Refining a minibinder against a Micromonospora TIR domain-containing protein

The target was a TIR domain-containing protein from Micromonospora, possibly one domain of a longer chain. Its binding site was made mostly of loops, together with short stretches of strand and the end of a helix.

Target sequence: MNAFVSYSRRDNPLGRLAEIEALLSRIDTIYIDDLHHPLDVDRHVAVIAALDAADAFIAVASPHYPQTPWTRYEVKEAARRGLPLLLLTETDAIRSARYDELLPSCDRDSLTPQATIATA

Starting minibinder, 73 residues: MTEAERRRAEKILRGFLKAIKFVVENLGGLARAFARQFLKDNEDFFRANPEAKEEFKRVFREAYDRYLEEQKQ

Backbone model:
Amino acid sequence: MNAFVSYSRRDNPLGRLAEIEALLSRIDTIYIDDLHHPLDVDRHVAVIAALDAADAFIAVASPHYPQTPWTRYEVKEAARRGLPLLLLTETDAIRSARYDELLPSCDRDSLTPQATIATA
Amino acid sequence: MTEAERRRAEKILRGFLKAIKFVVENLGGLARAFARQFLKDNEDFFRANPEAKEEFKRVFREAYDRYLEEQKQ
């Protein structure tokens, strides 16, 4: 399984990212941009390539996660690809996550009234 | 359902199956609770693709039965 790891840089310094990498070491391949970013590749290009290769999306729960433009972009692109959305909690557990949980601004009446239209 | 819609659903299901296998292999006894929540969190997809729901359940059960067998000593 290849996993894309999405996180707020504000909440996750390099030391914490190294801990997260170790916590997820049972996953065959993980992408943590600040640890794994290819040299001389534009960040946006590298992130899109990593999302295209991913089998799963893991959001790192932290206070500023839903607030940054970059994490919001990543969540939208993962959902658009239909990736399973997972959450690494602040207690280092893995669980299922909803799209609107990762993007709280979508908990308003912006969702369609009927769940079958979620494909629109 | 169009052929393009079927191909997309199959791609999404493939990712879901990889995720649930990983969860069973690494969360063990907690995998059942995870799978229940995952079905709920993706209920729109599974309602639109009932055959995918049946395959997800079969794959979960196969992996979980292996986990239980490995716990016997």

The binder's first helix ran past target R80, G82, P84 and D55 toward M1, R26 and I27, while its second helix covered target P84, L86, R95, S96 and R98. All structures and binding outcomes were computed, not measured. Each round mutated the best design so far, called the reference.

Round 1 combined F34L and F38D in the second helix. F34 had rested on target L86, R95 and S96, and F38 on target P84 and S96. The pair appeared to leave predicted affinity far lower, and was discarded. No reliable pose emerged. Losing aromatic surface or burying a charge could have been responsible, but the two mutations could not be separated.

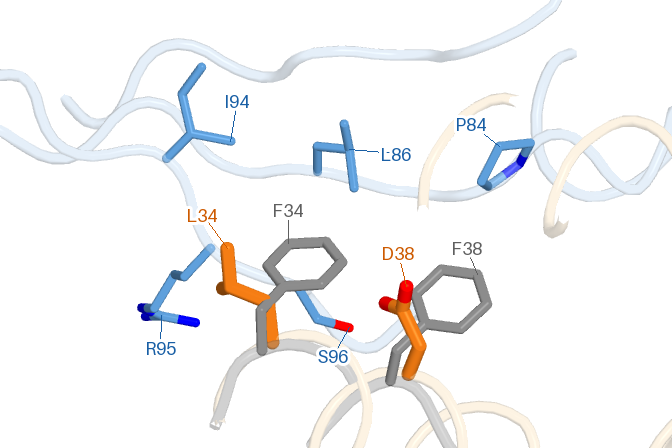
F34L and F38D are overlaid on the earlier pose near target P84, L86, R95 and S96, with old side chains gray, new ones orange and target residues blue. The close-ups each come from a single predicted structure, whose polar contacts are dashed; a bond that most other predictions lack is treated as absent in the text.

Round 2 made N26M in the first helix, where the asparagine had lain against target R26. Relative to the reference, this gave an equivalent predicted binder, and it was not kept. Methionine reached target I94 and binder E25 gained a backbone hydrogen bond with target R26, but binder F22 lost touch with that arginine. These changes may have cancelled out.

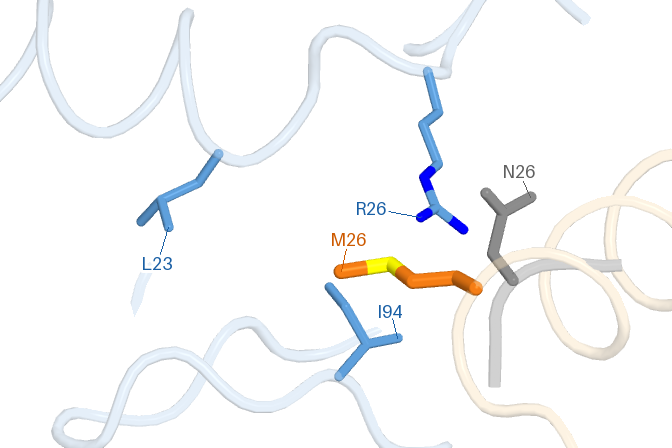
N26M is shown with target L23, R26 and I94.

Round 3 tried R8L, replacing a first-helix arginine that hydrogen-bonded to the backbone of target R80. The variant was predicted to bind less tightly and was dropped. Leucine found no lasting contact, and a new hydrogen bond from binder N26 to target R26 apparently could not make up for the missing arginine.

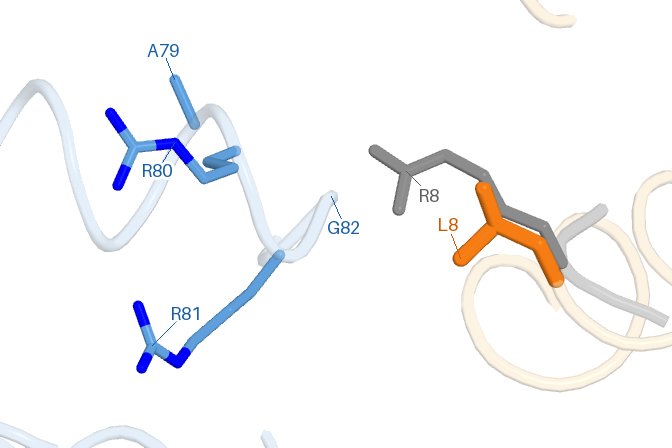
R8L is shown with target A79 through G82.

Round 4 introduced A35R at a second-helix position with no steady target contact. With it in place, the target was predicted to be engaged better, and this design became the reference. The arginine made no steady contact either, although binder N26 gained a hydrogen bond to target R26. That bond had also appeared with R8L, so the contacts did not clearly explain the gain.

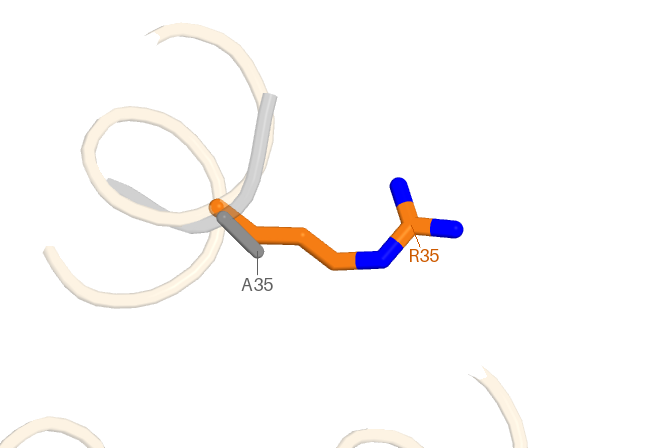
A35R is shown with no target residue close enough to draw.

Round 5 paired F22M with D41N. In the first helix, F22 had touched target M1, R26, I27 and I94; in the second, D41 had hydrogen-bonded to target S96 and leaned on A97 and R98. When both were introduced, predicted binding declined sharply, and the reference stood. The variant could not be placed with confidence, and this round alone could not assign blame.

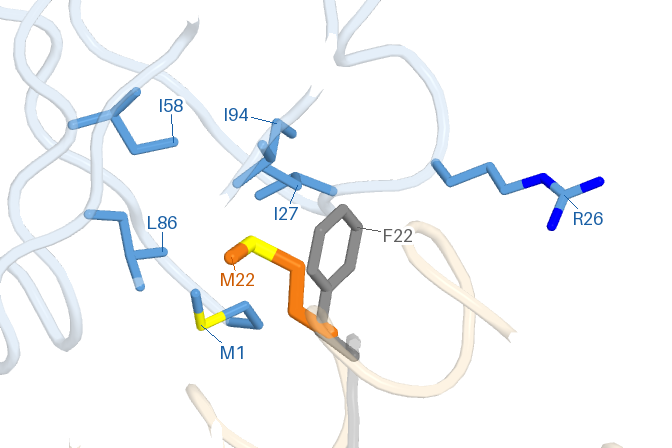
F22M is shown with target M1, R26, I27 and I94.

Round 6 tested R8K, again replacing the arginine bonded to the backbone of target R80. The modelled interface was plausibly less stable, so arginine stayed. Lysine kept both the positive charge and the hydrogen bond, suggesting that arginine's longer reach or broad guanidinium group mattered.

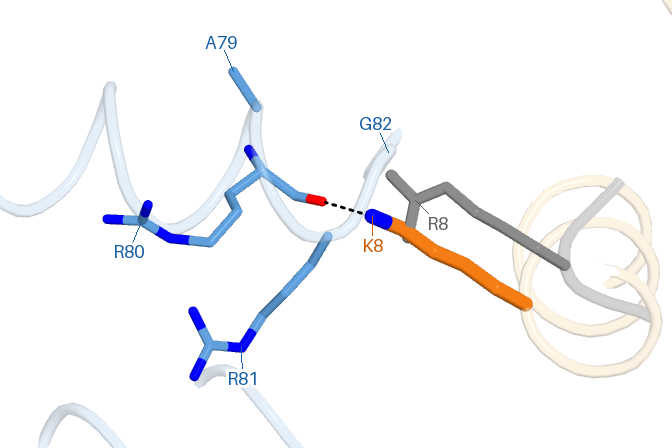
R8K is shown with target A79 through G82.

Round 7 made D41E, lengthening the side chain that met target S96, A97 and R98. This seemed to leave predicted affinity much lower, and it was rejected. No dependable pose was found. Since the charge was unchanged, the extra methylene may have pushed the carboxylate out of position beside target S96.

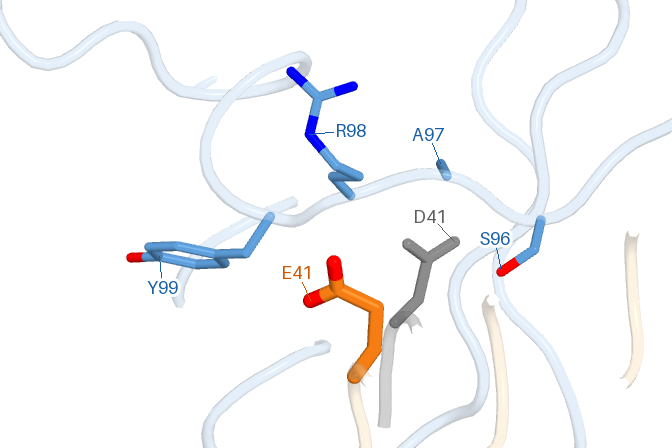
D41E is shown with target S96 through Y99.

Round 8 tried I12Y in the first helix, where isoleucine sat against target G82. Compared with the reference, this made a far poorer predicted binder, and it was set aside. Its placement was uncertain. Glycine lets a partner approach the backbone closely, perhaps leaving too little room for tyrosine.

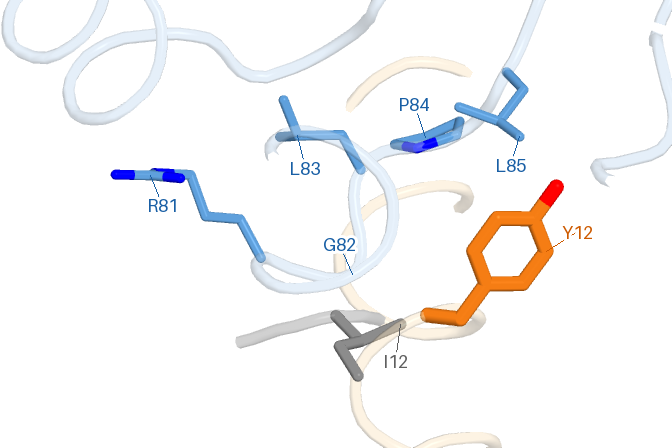
I12Y is shown with target R81 through L85.

Round 9 used F34W to enlarge the ring lying on target L86, R95 and S96. The variant was expected to bind much less tightly, so phenylalanine remained. No convincing pose formed, possibly because the larger indole did not fit against these target strands.

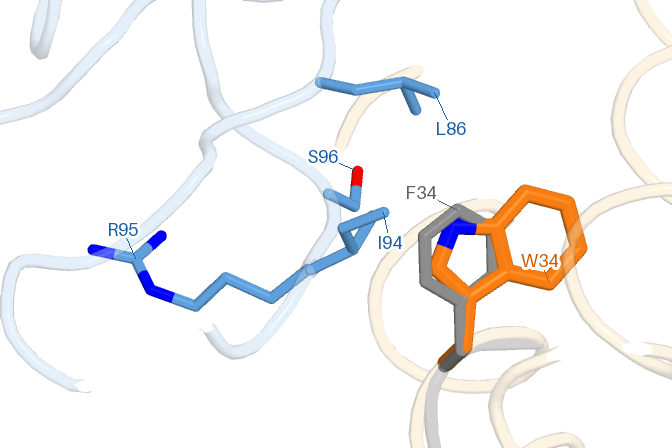
F34W is overlaid on the earlier pose near target L86, I94, R95 and S96.

Round 10 made F38V, shrinking the residue that spanned target P84 and S96. With valine in place, modelled engagement was far worse, and the reference was unchanged. The binder had no well-defined position. A short, branched side chain probably could not cover the same surface, and valine also tends to suit helices poorly.

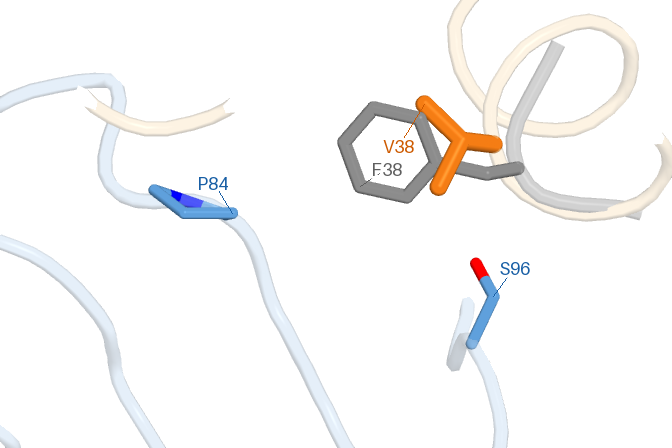
F38V is overlaid on the earlier pose near target P84 and S96.

Round 11 combined F16R and K18Y in the first helix. F16 had pressed on target P84, and K18 had formed a salt bridge with target D55. On their introduction, predicted binding fell steeply, and neither was kept. No trustworthy pose remained. Either the charge beside proline or the lost salt bridge might have been responsible.

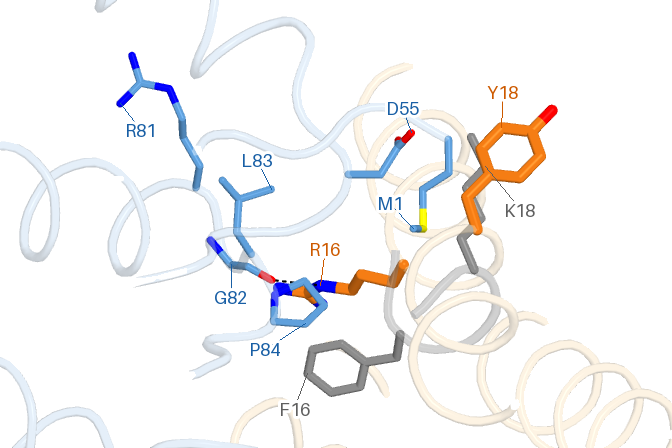
F16R and K18Y are shown with target M1, D55 and R81 through P84.

Round 12 tested F22H at the ring touching target M1, R26, I27 and I94. The computed interface was plausibly far less stable, and the mutation was dropped. The pose was unresolved. Histidine, smaller and more polar, was probably a poor match for this largely hydrophobic patch.

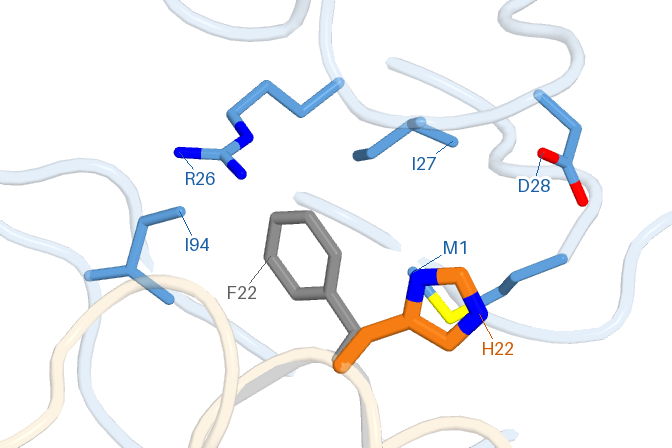
F22H is overlaid on the earlier pose near target M1, R26, I27 and I94.

Round 13 introduced A19K in the first helix, where alanine touched target P84. Predicted affinity appeared far lower, and the reference stood. No credible pose was obtained, perhaps because lysine carried a charge into nonpolar surroundings.

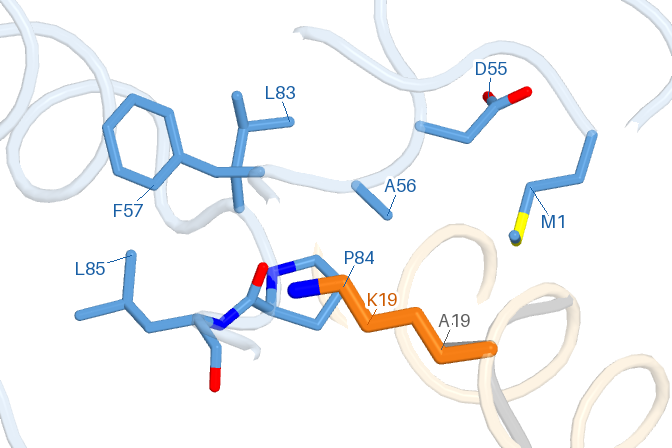
A19K is overlaid on the earlier pose near target M1, D55, F57 and P84.

Round 14 tried A19L, replacing the same alanine beside target P84. Relative to the reference, this made a better predicted binder, which took its place. Leucine kept the proline contact and reached target M1 and L86, while binder D41 took over from Q37 in packing against target S96. Leucine likely filled hydrophobic space that alanine left empty, suggesting that lysine's problem had been charge more than size.

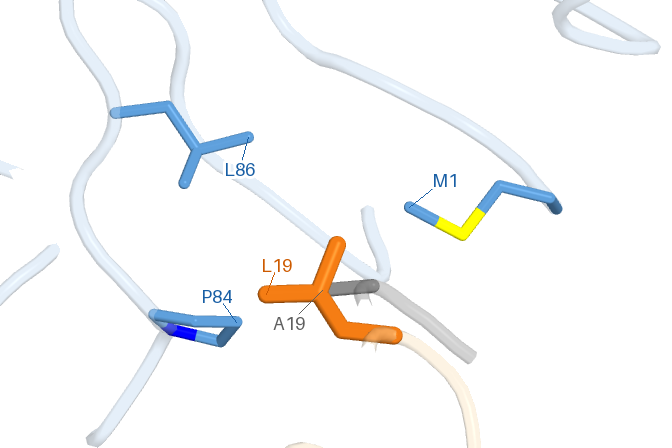
A19L is shown with target M1, P84 and L86.

Round 15 made D41N alone. The aspartate had hydrogen-bonded to target S96 and the A97 backbone, and lain along S96 through R98. The variant was predicted to bind about as tightly and was not adopted. Asparagine bonded to target S96, including its backbone, and still touched A97 and R98, while binder Q37 returned to target S96. The charge thus seemed dispensable, pointing to F22M as the trouble in round 5, although the reference had since changed.

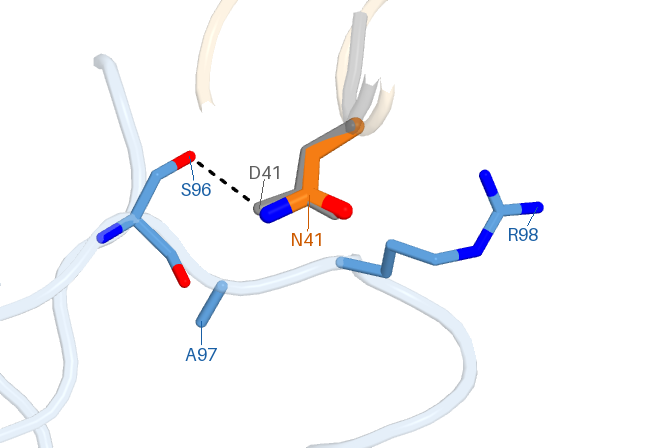
D41N is shown with target S96, A97 and R98.

Round 16 tested F38N at the ring over target P84 and S96. With asparagine there, the target was predicted to be engaged far worse, so phenylalanine stayed. As with valine, no clear pose emerged, consistent with a need for a large nonpolar surface.

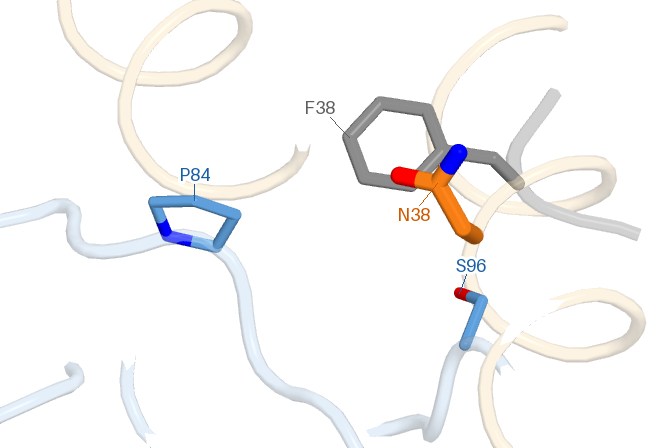
F38N is overlaid on the earlier pose near target P84 and S96.

Round 17 made K11L at a first-helix lysine that only grazed target R81. When it entered the reference, computed binding declined greatly, and it was discarded. The variant lacked a reliable pose, and so faint an original contact did not explain the loss.

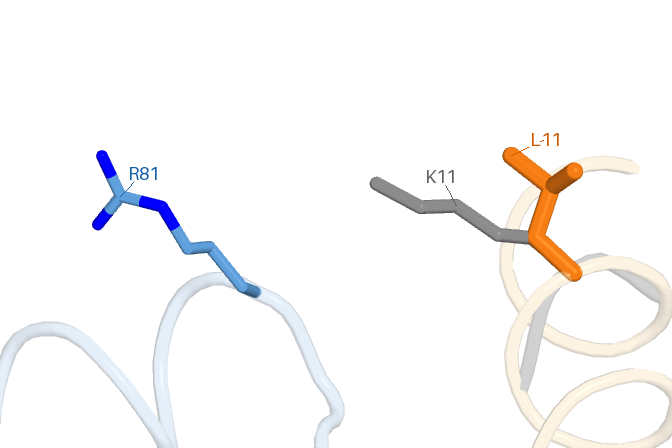
K11L is overlaid on the earlier pose near target R81.

Round 18 combined G15S with D41N. G15, in the first helix, had just brushed target P84, and D41 had met target S96, A97 and R98. The modelled interface was plausibly more stable, and both mutations were kept. Serine nestled against target D55 and P84, while asparagine hydrogen-bonded to target S96 and touched R98. Because D41N alone had been neutral on this reference, the gain probably depended on G15S, which may have filled a small gap or steadied the helix.

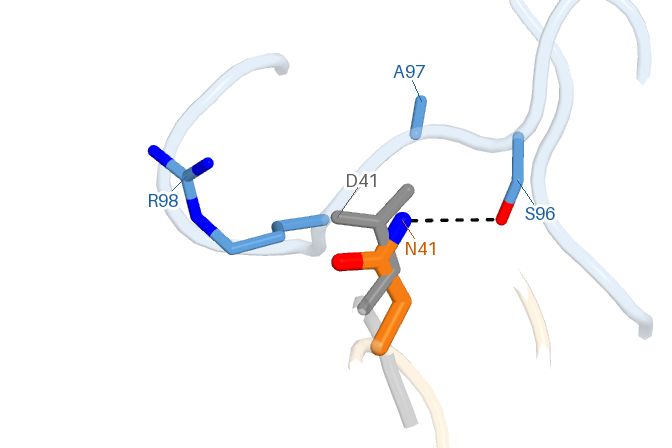
D41N is shown beside target S96, A97 and R98.

The best design carried G15S, A19L, A35R and D41N. It was predicted to bind far better than the starting design, with a confidently modelled interface.

Final sequence: MTEAERRRAEKILRSFLKLIKFVVENLGGLARAFRRQFLKNNEDFFRANPEAKEEFKRVFREAYDRYLEEQKQ

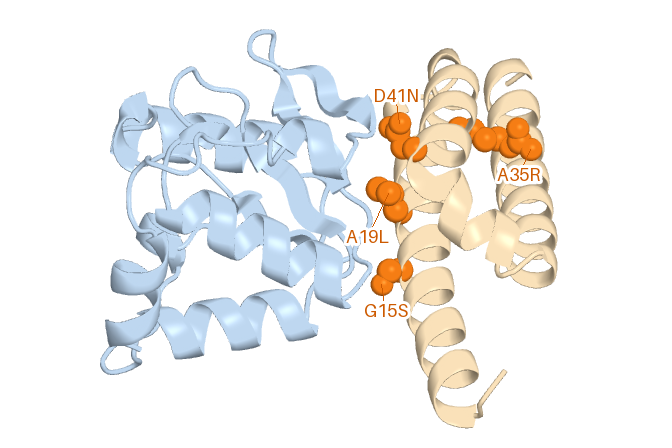
The final complex is shown with the target pale blue, the binder pale orange and side chains that differ from the start as orange spheres.

For this target, the predictions favored a hydrophobic center, with binder F16, L19 and F38 around target P84, binder F34 on target L86, and binder F22 on target M1 and I27. Around that center, they favored binder arginine at 8 for the target R80 backbone, isoleucine at 12, serine at 15, and aspartate or asparagine at 41 for target S96. Binder K18 retained its salt bridge to target D55, though it was never tested alone, and binder K11 and R35 were preferred for unclear reasons. On the binder, the predictions argued against smaller or polar replacements at 22 and 38, bulkier rings at 12 and 34, lysine at 19, and even the conservative swaps R8K and D41E.